# Shaping a minibinder against guanylate kinase

A phenylalanine ring projects from a helix of guanylate kinase from a Bacteroidota bacterium, surrounded by small alanines. This patch and the neighbouring loops and strands form the site for a 65-residue helical minibinder.

Target sequence: MKALLLTGPSGSGKTTIAHLLLQEYPQFVFSVSATTRPPRPNEVPGKDYYFLTEAEFDQELEQGGFVEWERLYSGYRYGTLHRELERIRASGRIPLFVKDVKGTLTLQKKLDEGAVSVFVLPPSIQVLRERLLARAPEPPADLEERLARAAFEIQLAPEFSFLLYNDELDKALRRLRPLIERHFL

Starting binder: GLEEKLEDLEERLGNLKSKKKIVKAARKKYSESEYEFRYGNLEELIEEAIEFIKEAIAAIRRENQ

Predicted starting complex, target first:
């Protein structure tokens, strides 16, 4: 089963690109990750995430239920369940993953030749700053740490199958469509 | 602590500089359009990341003098 993996630093635009791809290409279905993070008010269990308790996450780990998992900088755990990939495969559609850089490296290795990954490049570090500041009325307390992490993650871009320059959304999508058609369709 | 942060940032800086050389050298192997397709703006981003990490290191050192 061939999968499309989208990654990039926080603020790169990967989630927006993923949503547009899902609208344009009905062959793709969003792969729902499991997390120990509590749901936010606008999130729907089973659609945005499988929201697990710490005990439920541990149970899945013990039973070998994860393809990959990782504890992120927040302290919360995230992972890809085997049964999620099985559900998508049974539908005859192609899984689309949207994950952090570290989690995508791990998933790519586990899926091996079954993964096509795209690292979404922001136009600049300054644009990342602007996008992170725009997400909320107040700057995040950890803004500098997020930017330093993003700055380091950029050098990991060549570890992925393809690089996608996201200067303008429409231009980024025009660059991405031939890649999708060539490798998945 | 601060010493651990500085060591981590210096390691990141070294990795970024090493990667920049690799990405820059690849420019000589491809046409402009092929390089843009394979690498996008990555060289420019790595250079910006280097300057960002250098300033983070400098800021920590100024605050602890």
């Amino acid at each position: 089963m061939k999968a499309l993996l989208l990654t990039g630093p926080s603020g790169s635009g990967k989630t927006t690109i993923a949503h547009l791809l899902l609208q344009e290409y009905p062959q793709f279905v969003f792969s729902v990750s499991a997390t120990t993070r509590p749901p936010r008010p606008n999130e729907v269990p089973g659609k945005d995430y499988y929201f697990l308790t710490e005990a439920e996450f541990d149970q899945e780990l013990e039973q070998g239920g994860f393809v990959e998992w990782e504890r992120l900088y927040s302290g919360y755990r995230y992972g890809t369940l085997h049964r999620e990939l099985e559900r998508i495969r049974a539908s005859g559609r192609i899984p689309l993953f949207v994950k952090d850089v570290k989690g995508t490296l791990t998933l790519q290795k586990k899926l091996d030749e079954g993964a096509v990954s795209v690292f979404v490049l922001p136009p600049s570090i300054q644009v990342l700053r602007e996008r992170l500041l725009a997400r909320a009325p107040e700057p995040p307390a950890d803004l500098e740490e997020r930017l330093a992490r993003a700055a380091f993650e950029i050098q990991l871009a060549p570890e992925f199958s393809f690089l996608l320059y996201n200067d303008e959304l429409d231009k980024a999508l025009r660059r991405l469509r031939p890649l999708i058609e060539r490798h998945f369709l | 602590g601060l010493e651990e942060k500085l060591e981590d940032l210096e390691e990141r800086l070294g990795n970024l500089k090493s990667k920049k050389k690799i990405v820059k050298a690849a420019r000589k192997k491809y046409s402009e359009s092929e390089y843009e397709f394979r690498y996008g703006n990555l060289e420019e981003l790595i250079e910006e990341a280097i300057e960002f990490i250098k300033e983070a290191i400098a800021a920590i050192r100024r605050e602890n003098q």

All structures and binding effects described here are predicted by computation, and none has been measured. Each variant is compared with the template, the best design so far. Residues numbered up to 65 here are the binder's, and higher numbers are the target's.

## Helix 3 and the Pro122 loop

The first variant combines Asn15 to Ser with Ala56 to Phe, and the modelled interface improves greatly. Ala56 had no steady contact, whereas the new ring lies against Glu144, Glu145 and Ala148. Ser15 only grazes Phe152, on which Asn15 rested, and Lys5 gains a salt bridge to Glu145 as Lys19 loses one to Glu159. The added ring is the likelier benefit, and both substitutions enter the template.

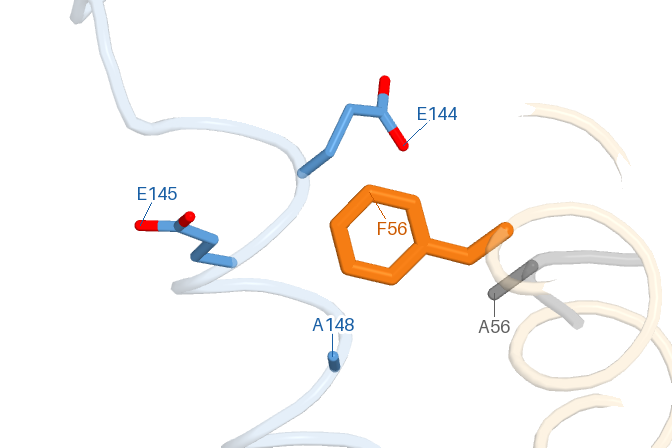
Ala56 to Phe beside Glu144, Glu145 and Ala148, with the old side chain gray, the new one orange and target residues blue. These views use one predicted model apiece and draw its polar contacts as dashes; the description keeps to bonds found in a majority of the models.

With Asn41 to Asp and Ala49 to Pro, the modelled interface deteriorates sharply. Asn41 hydrogen-bonded to the backbone of Pro122 and Pro123 and touched Tyr165, but Asp41 holds no steady contact. Pro49 reaches Ile154 as well as Ala151, though proline may strain helix 3.

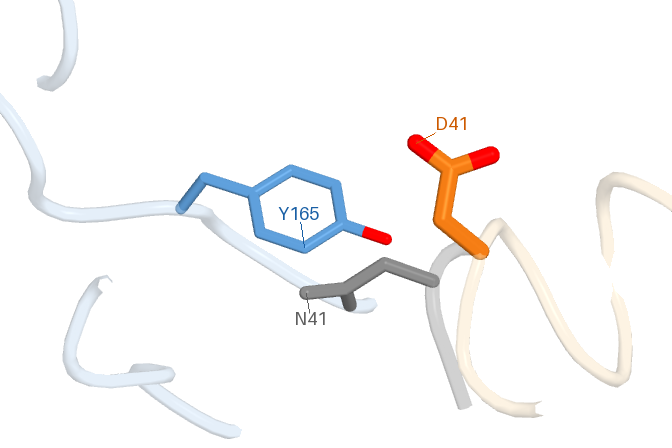
Asn41 to Asp near target Tyr165, with the old binder laid onto the new pose.

Pairing Lys5 to Asn with Asn41 to Tyr also makes the modelled interface deteriorate badly. The short, neutral Asn5 gives up the salt bridge to Glu145. Tyr41 still meets Tyr165 but drops the hydrogen bonds to the loop, so either loss could matter.

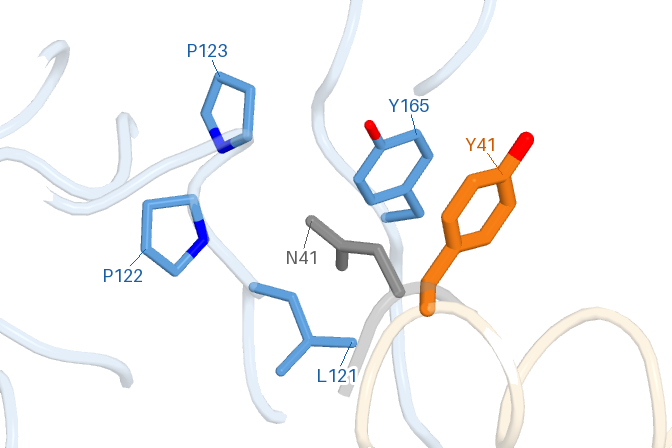
Asn41 to Tyr near target Leu121, Pro122, Pro123 and Tyr165.

Leu9 to Tyr and Glu48 to Ile bring a steep deterioration, with no reliable pose predicted. Leu9 only brushed Ala148, while Glu48 lay against Ser124 and Ile125 and hydrogen-bonded to the Ile125 backbone. An isoleucine side chain cannot make that bond, which may be part of the cause.

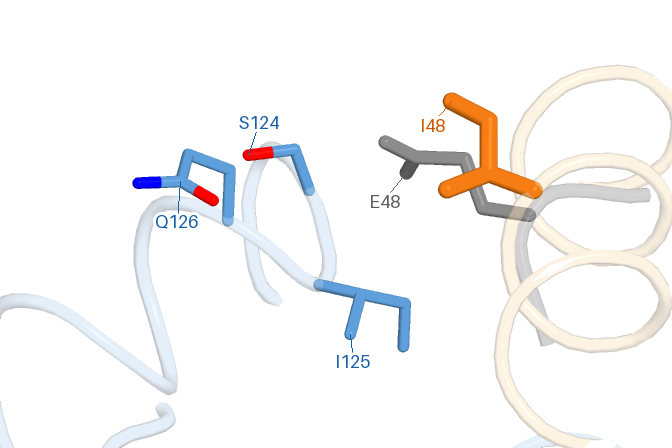
Glu48 to Ile, laid onto the template's pose, near target Ser124, Ile125 and Gln126.

Next come Tyr39 to Met and Asn41 to His, and the modelled interface deteriorates severely. Tyr39 lightly touched Leu121 and Leu163, and Asn41 bonded to the loop backbone. Histidine may fit there less well than the compact amide, but the model settles on no dependable pose to examine.

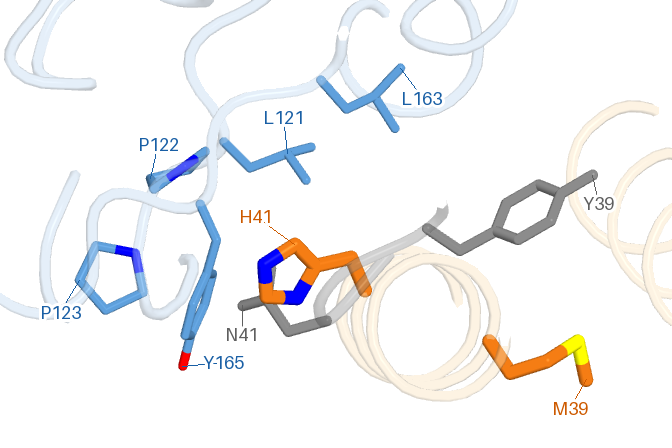
Tyr39 to Met and Asn41 to His, laid onto the template's pose, near target Pro122, Pro123, Leu163 and Tyr165.

## The helix carrying Ala148 and Phe152

Under Lys19 to Asn and Phe52 to Met, the modelled interface deteriorates. Asn19 adds a hydrogen bond to Gln155. Met52 keeps Leu147 and reaches Ile125, but leaves Glu144 and Ala148, which the ring covered. Lys5 and Phe56 also lose Glu145, suggesting that this end of the interface loosens.

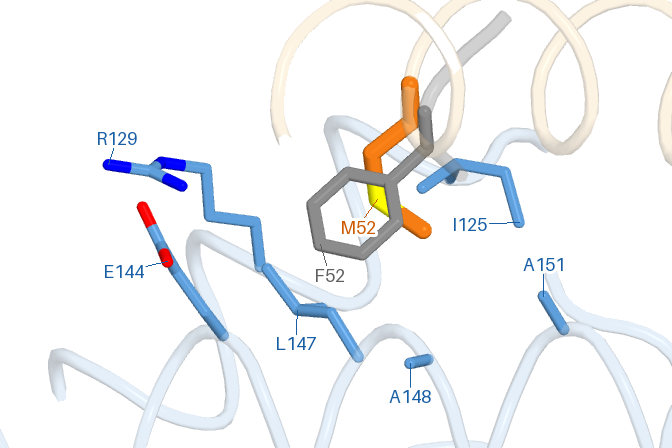
Phe52 to Met near target Ile125, Glu144, Leu147 and Ala148.

Leu16 to Gln with Leu42 to Met causes a large deterioration of the modelled interface. Gln16 loses the leucine's contact with Gln155, and Met42 moves from Ile154, Ala157 and Pro158 to Leu121 and Leu163. The binder shifts, bringing Lys5 close to the like-charged Arg149. The leucines may have helped hold it in register.

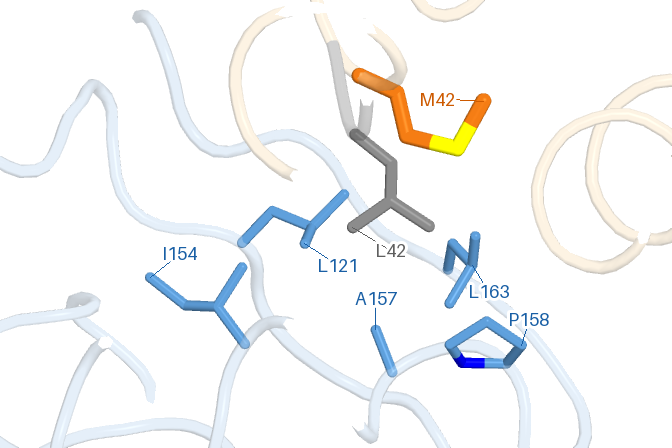
Leu42 to Met near target Leu121, Ile154, Ala157, Pro158 and Leu163.

When Asp8 to Thr accompanies Ala49 to Asn, the modelled interface deteriorates heavily and the pose becomes uncertain. Asp8 had no steady partner, while Ala49 sat against Ala151. A polar amide is plausibly costly to bury on that nonpolar surface.

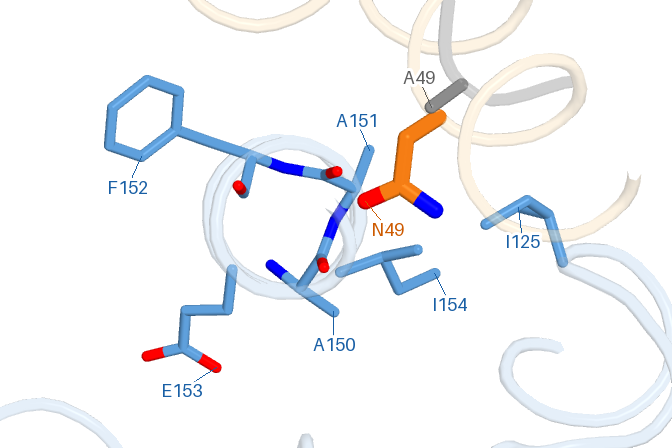
Ala49 to Asn, laid onto the template's pose, near target Ile125, Ala150, Ala151 and Ile154.

Arg12 to Trp is tried alone, and the modelled interface improves. The arginine rested on Phe152, whereas the indole spreads across Ala148, Arg149 and Phe152. A broad ring probably suits this flat patch better than a flexible, charged chain. Lys19 also regains its salt bridge to Glu159, and Trp12 joins the template.

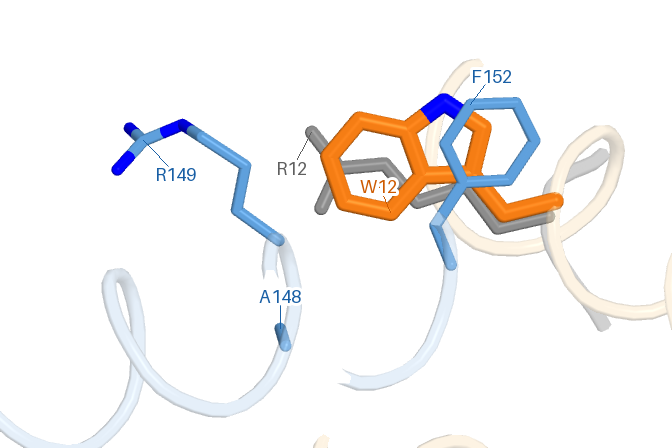
Arg12 to Trp against target Ala148, Arg149 and Phe152.

Asp8 to Thr now comes with Ala49 to Phe, and the modelled interface improves. Thr8, like the aspartate, makes no steady contact. Where Ala49 touched only Ala151, Phe49 nestles among Ile125, Leu128, Ala150, Ala151 and Ile154. Filling this hydrophobic pocket probably explains the gain, even as Leu42 loses Ile154 and Ala157. Both substitutions are carried forward.

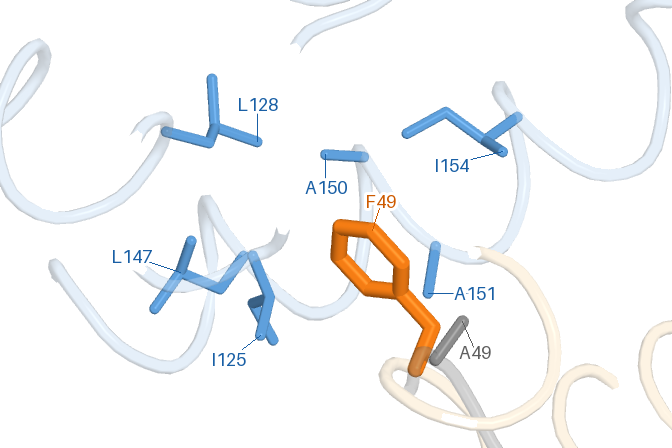
Ala49 to Phe among target Ile125, Leu128, Ala150, Ala151 and Ile154.

Phe56 to Arg, on its own, makes the modelled interface deteriorate sharply. Arginine might seem a natural partner for Glu144 and Glu145, yet it scarcely reaches them and loses Ala148. The ring's packing on Ala148 and the glutamates appears to be worth more than an opposite charge.

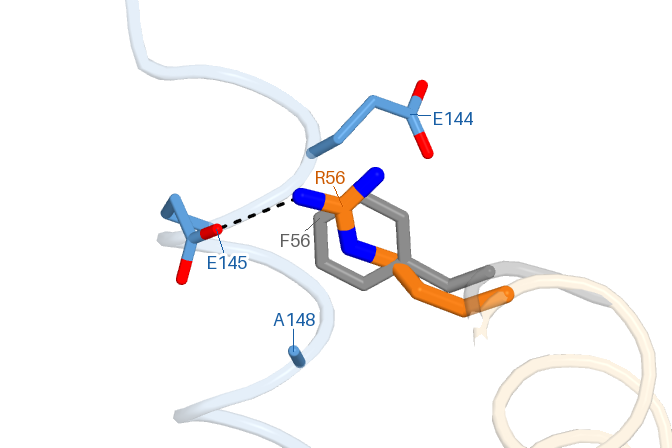
Phe56 to Arg near target Glu144, Glu145 and Ala148.

## From Ile125 to Gln155

With Ser15 to Ala and Glu48 to Ala, the modelled interface deteriorates greatly. Ala15 settles against Gln155, which the serine only skimmed, but Ala48 loses Ser124 and the hydrogen bond to the Ile125 backbone. The backbone hydrogen bonds that the template's Tyr39, Asn41 and Leu42 make to Tyr165 vanish too. Glu48 may therefore help position the binder.

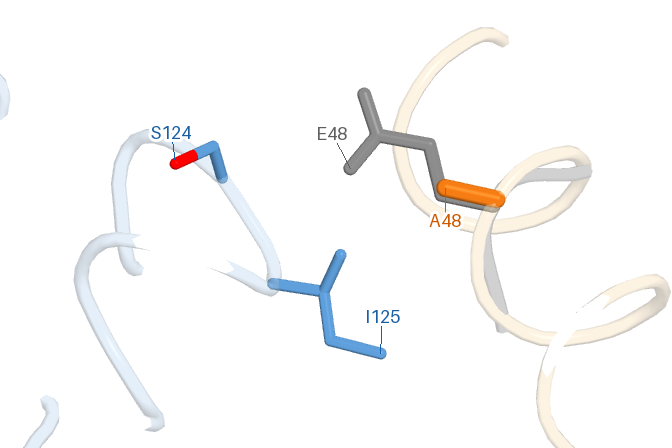
Glu48 to Ala near target Ser124 and Ile125.

A large deterioration of the modelled interface follows Leu42 to His and Phe49 to Pro. His42 keeps the leucine's contact with Pro158 and adds a hydrogen bond to the Ile154 backbone. Pro49, however, retains only Ala151 and Ile154, and the partly emptied pocket probably outweighs the new bond.

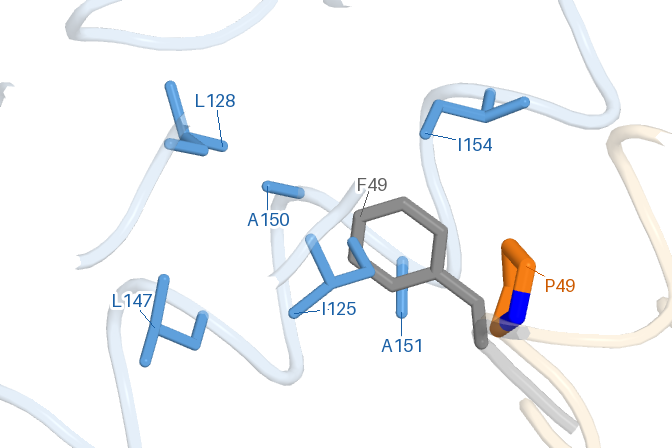
Phe49 to Pro near target Ile125, Leu128, Ala150, Ala151 and Ile154.

For Leu16 to Tyr with Arg38 to Asn, the modelled interface deteriorates markedly. Tyr16 keeps Ala151 and Gln155 and hydrogen-bonds to the Ala151 backbone, while position 38 trades a faint touch on Leu163 for one on Tyr165. Lys19 loses Gln155 and Glu159, perhaps displaced by the bulkier ring, although Lys29 gains backbone partners on the target.

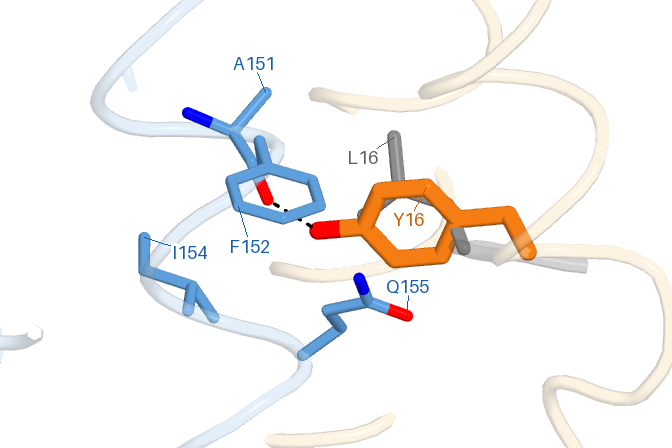
Leu16 to Tyr near target Ala151, Phe152, Ile154 and Gln155.

Trp12 to Arg together with Phe52 to Ile leads to severe deterioration, and the model cannot place the binder with confidence. Trp12 covered Tyr73, Ala148, Arg149 and Phe152, and Phe52 covered Ile125, Glu144, Leu147 and Ala148. Arg12 was compatible with a pose earlier, so losing the Phe52 ring probably contributes.

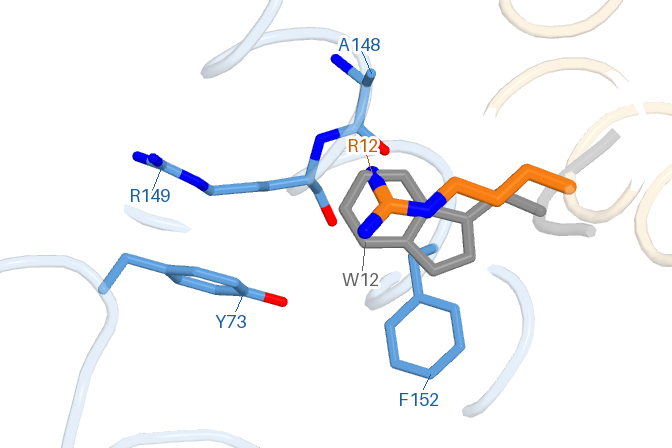
Trp12 to Arg, laid onto the template's pose, near target Tyr73, Ala148, Arg149 and Phe152.

## Around Pro158 and Tyr165

Combining Lys19 to Arg with Leu45 to Ala, the next variant sees the modelled interface deteriorate steeply. Arg19 keeps the Glu159 salt bridge, adds hydrogen bonds to Gln155 and reaches Pro158. Ala45 touches Leu121 but gives up the leucine's packing on Ser124 and Ile154, a loss that the polar gains apparently cannot repay.

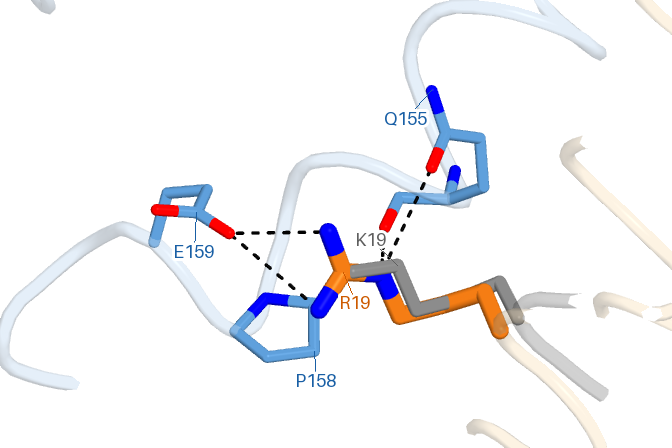
Lys19 to Arg near target Gln155, Pro158 and Glu159.

Tyr39 to Leu alone makes the modelled interface deteriorate drastically, leaving no trustworthy pose. Tyr39 lay against Pro158 and made a backbone hydrogen bond to Tyr165. Leucine has the same backbone, so the tyrosine side chain seems needed, perhaps to seat this segment.

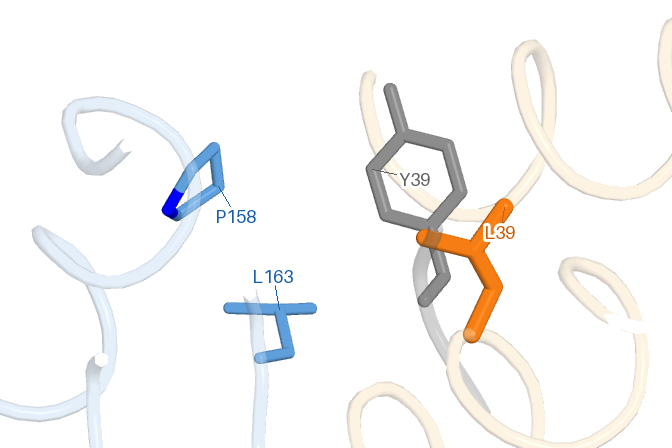
Tyr39 to Leu, laid onto the template's pose, near target Pro158 and Leu163.

With Leu16 to Asp and Tyr39 to Phe, the modelled interface again deteriorates greatly and lacks a credible pose. Aspartate puts a charge where leucine rested on Ala151 and Gln155. Phe39 preserves the ring but lacks the hydroxyl, and this pair cannot show whether that matters.

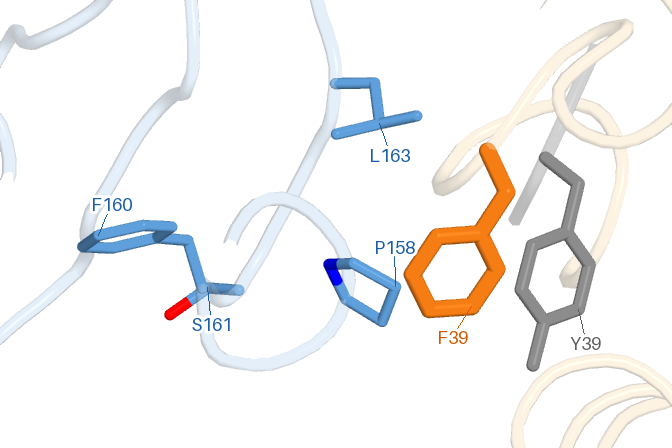
Tyr39 to Phe, laid onto the template's pose, near target Pro158, Phe160, Ser161 and Leu163.

## What the target asks of a binder

The best design carries Asp8 to Thr, Arg12 to Trp, Asn15 to Ser, Ala49 to Phe and Ala56 to Phe. Its interface is confidently predicted and greatly improved over the start.

Final binder: GLEEKLETLEEWLGSLKSKKKIVKAARKKYSESEYEFRYGNLEELIEEFIEFIKEFIAAIRRENQ

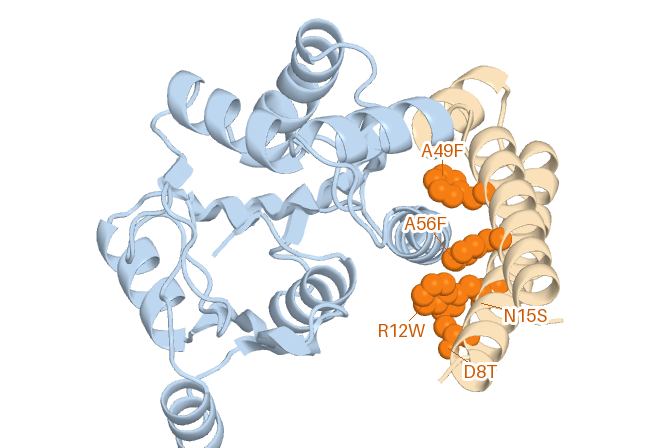
The final complex, with the target pale blue, the binder pale orange and side chains that differ from the start as orange spheres.

The predictions favor aromatic rings along the target's alanine-rich helix: Trp12 over Phe152, Phe49 in the pocket beside Ala151, and Phe52 and Phe56 around Ala148. Single substitutions support Trp12, Phe56 and, near Pro158, Tyr39. Other preferences are inferred from paired changes.

Around these rings, the models favor leucines at 16, 42 and 45, Glu48 bonded to the Ile125 backbone, and Asn41 beside Tyr165. Lys5 and Lys19 supply salt bridges to Glu145 and Glu159 at the edges.

The predictions argue against proline or asparagine at 49, polar or bulky replacements for Leu16, and trimming Leu45 or Glu48 to alanine. They also discourage giving up close packing for the prospect of an extra hydrogen bond or salt bridge.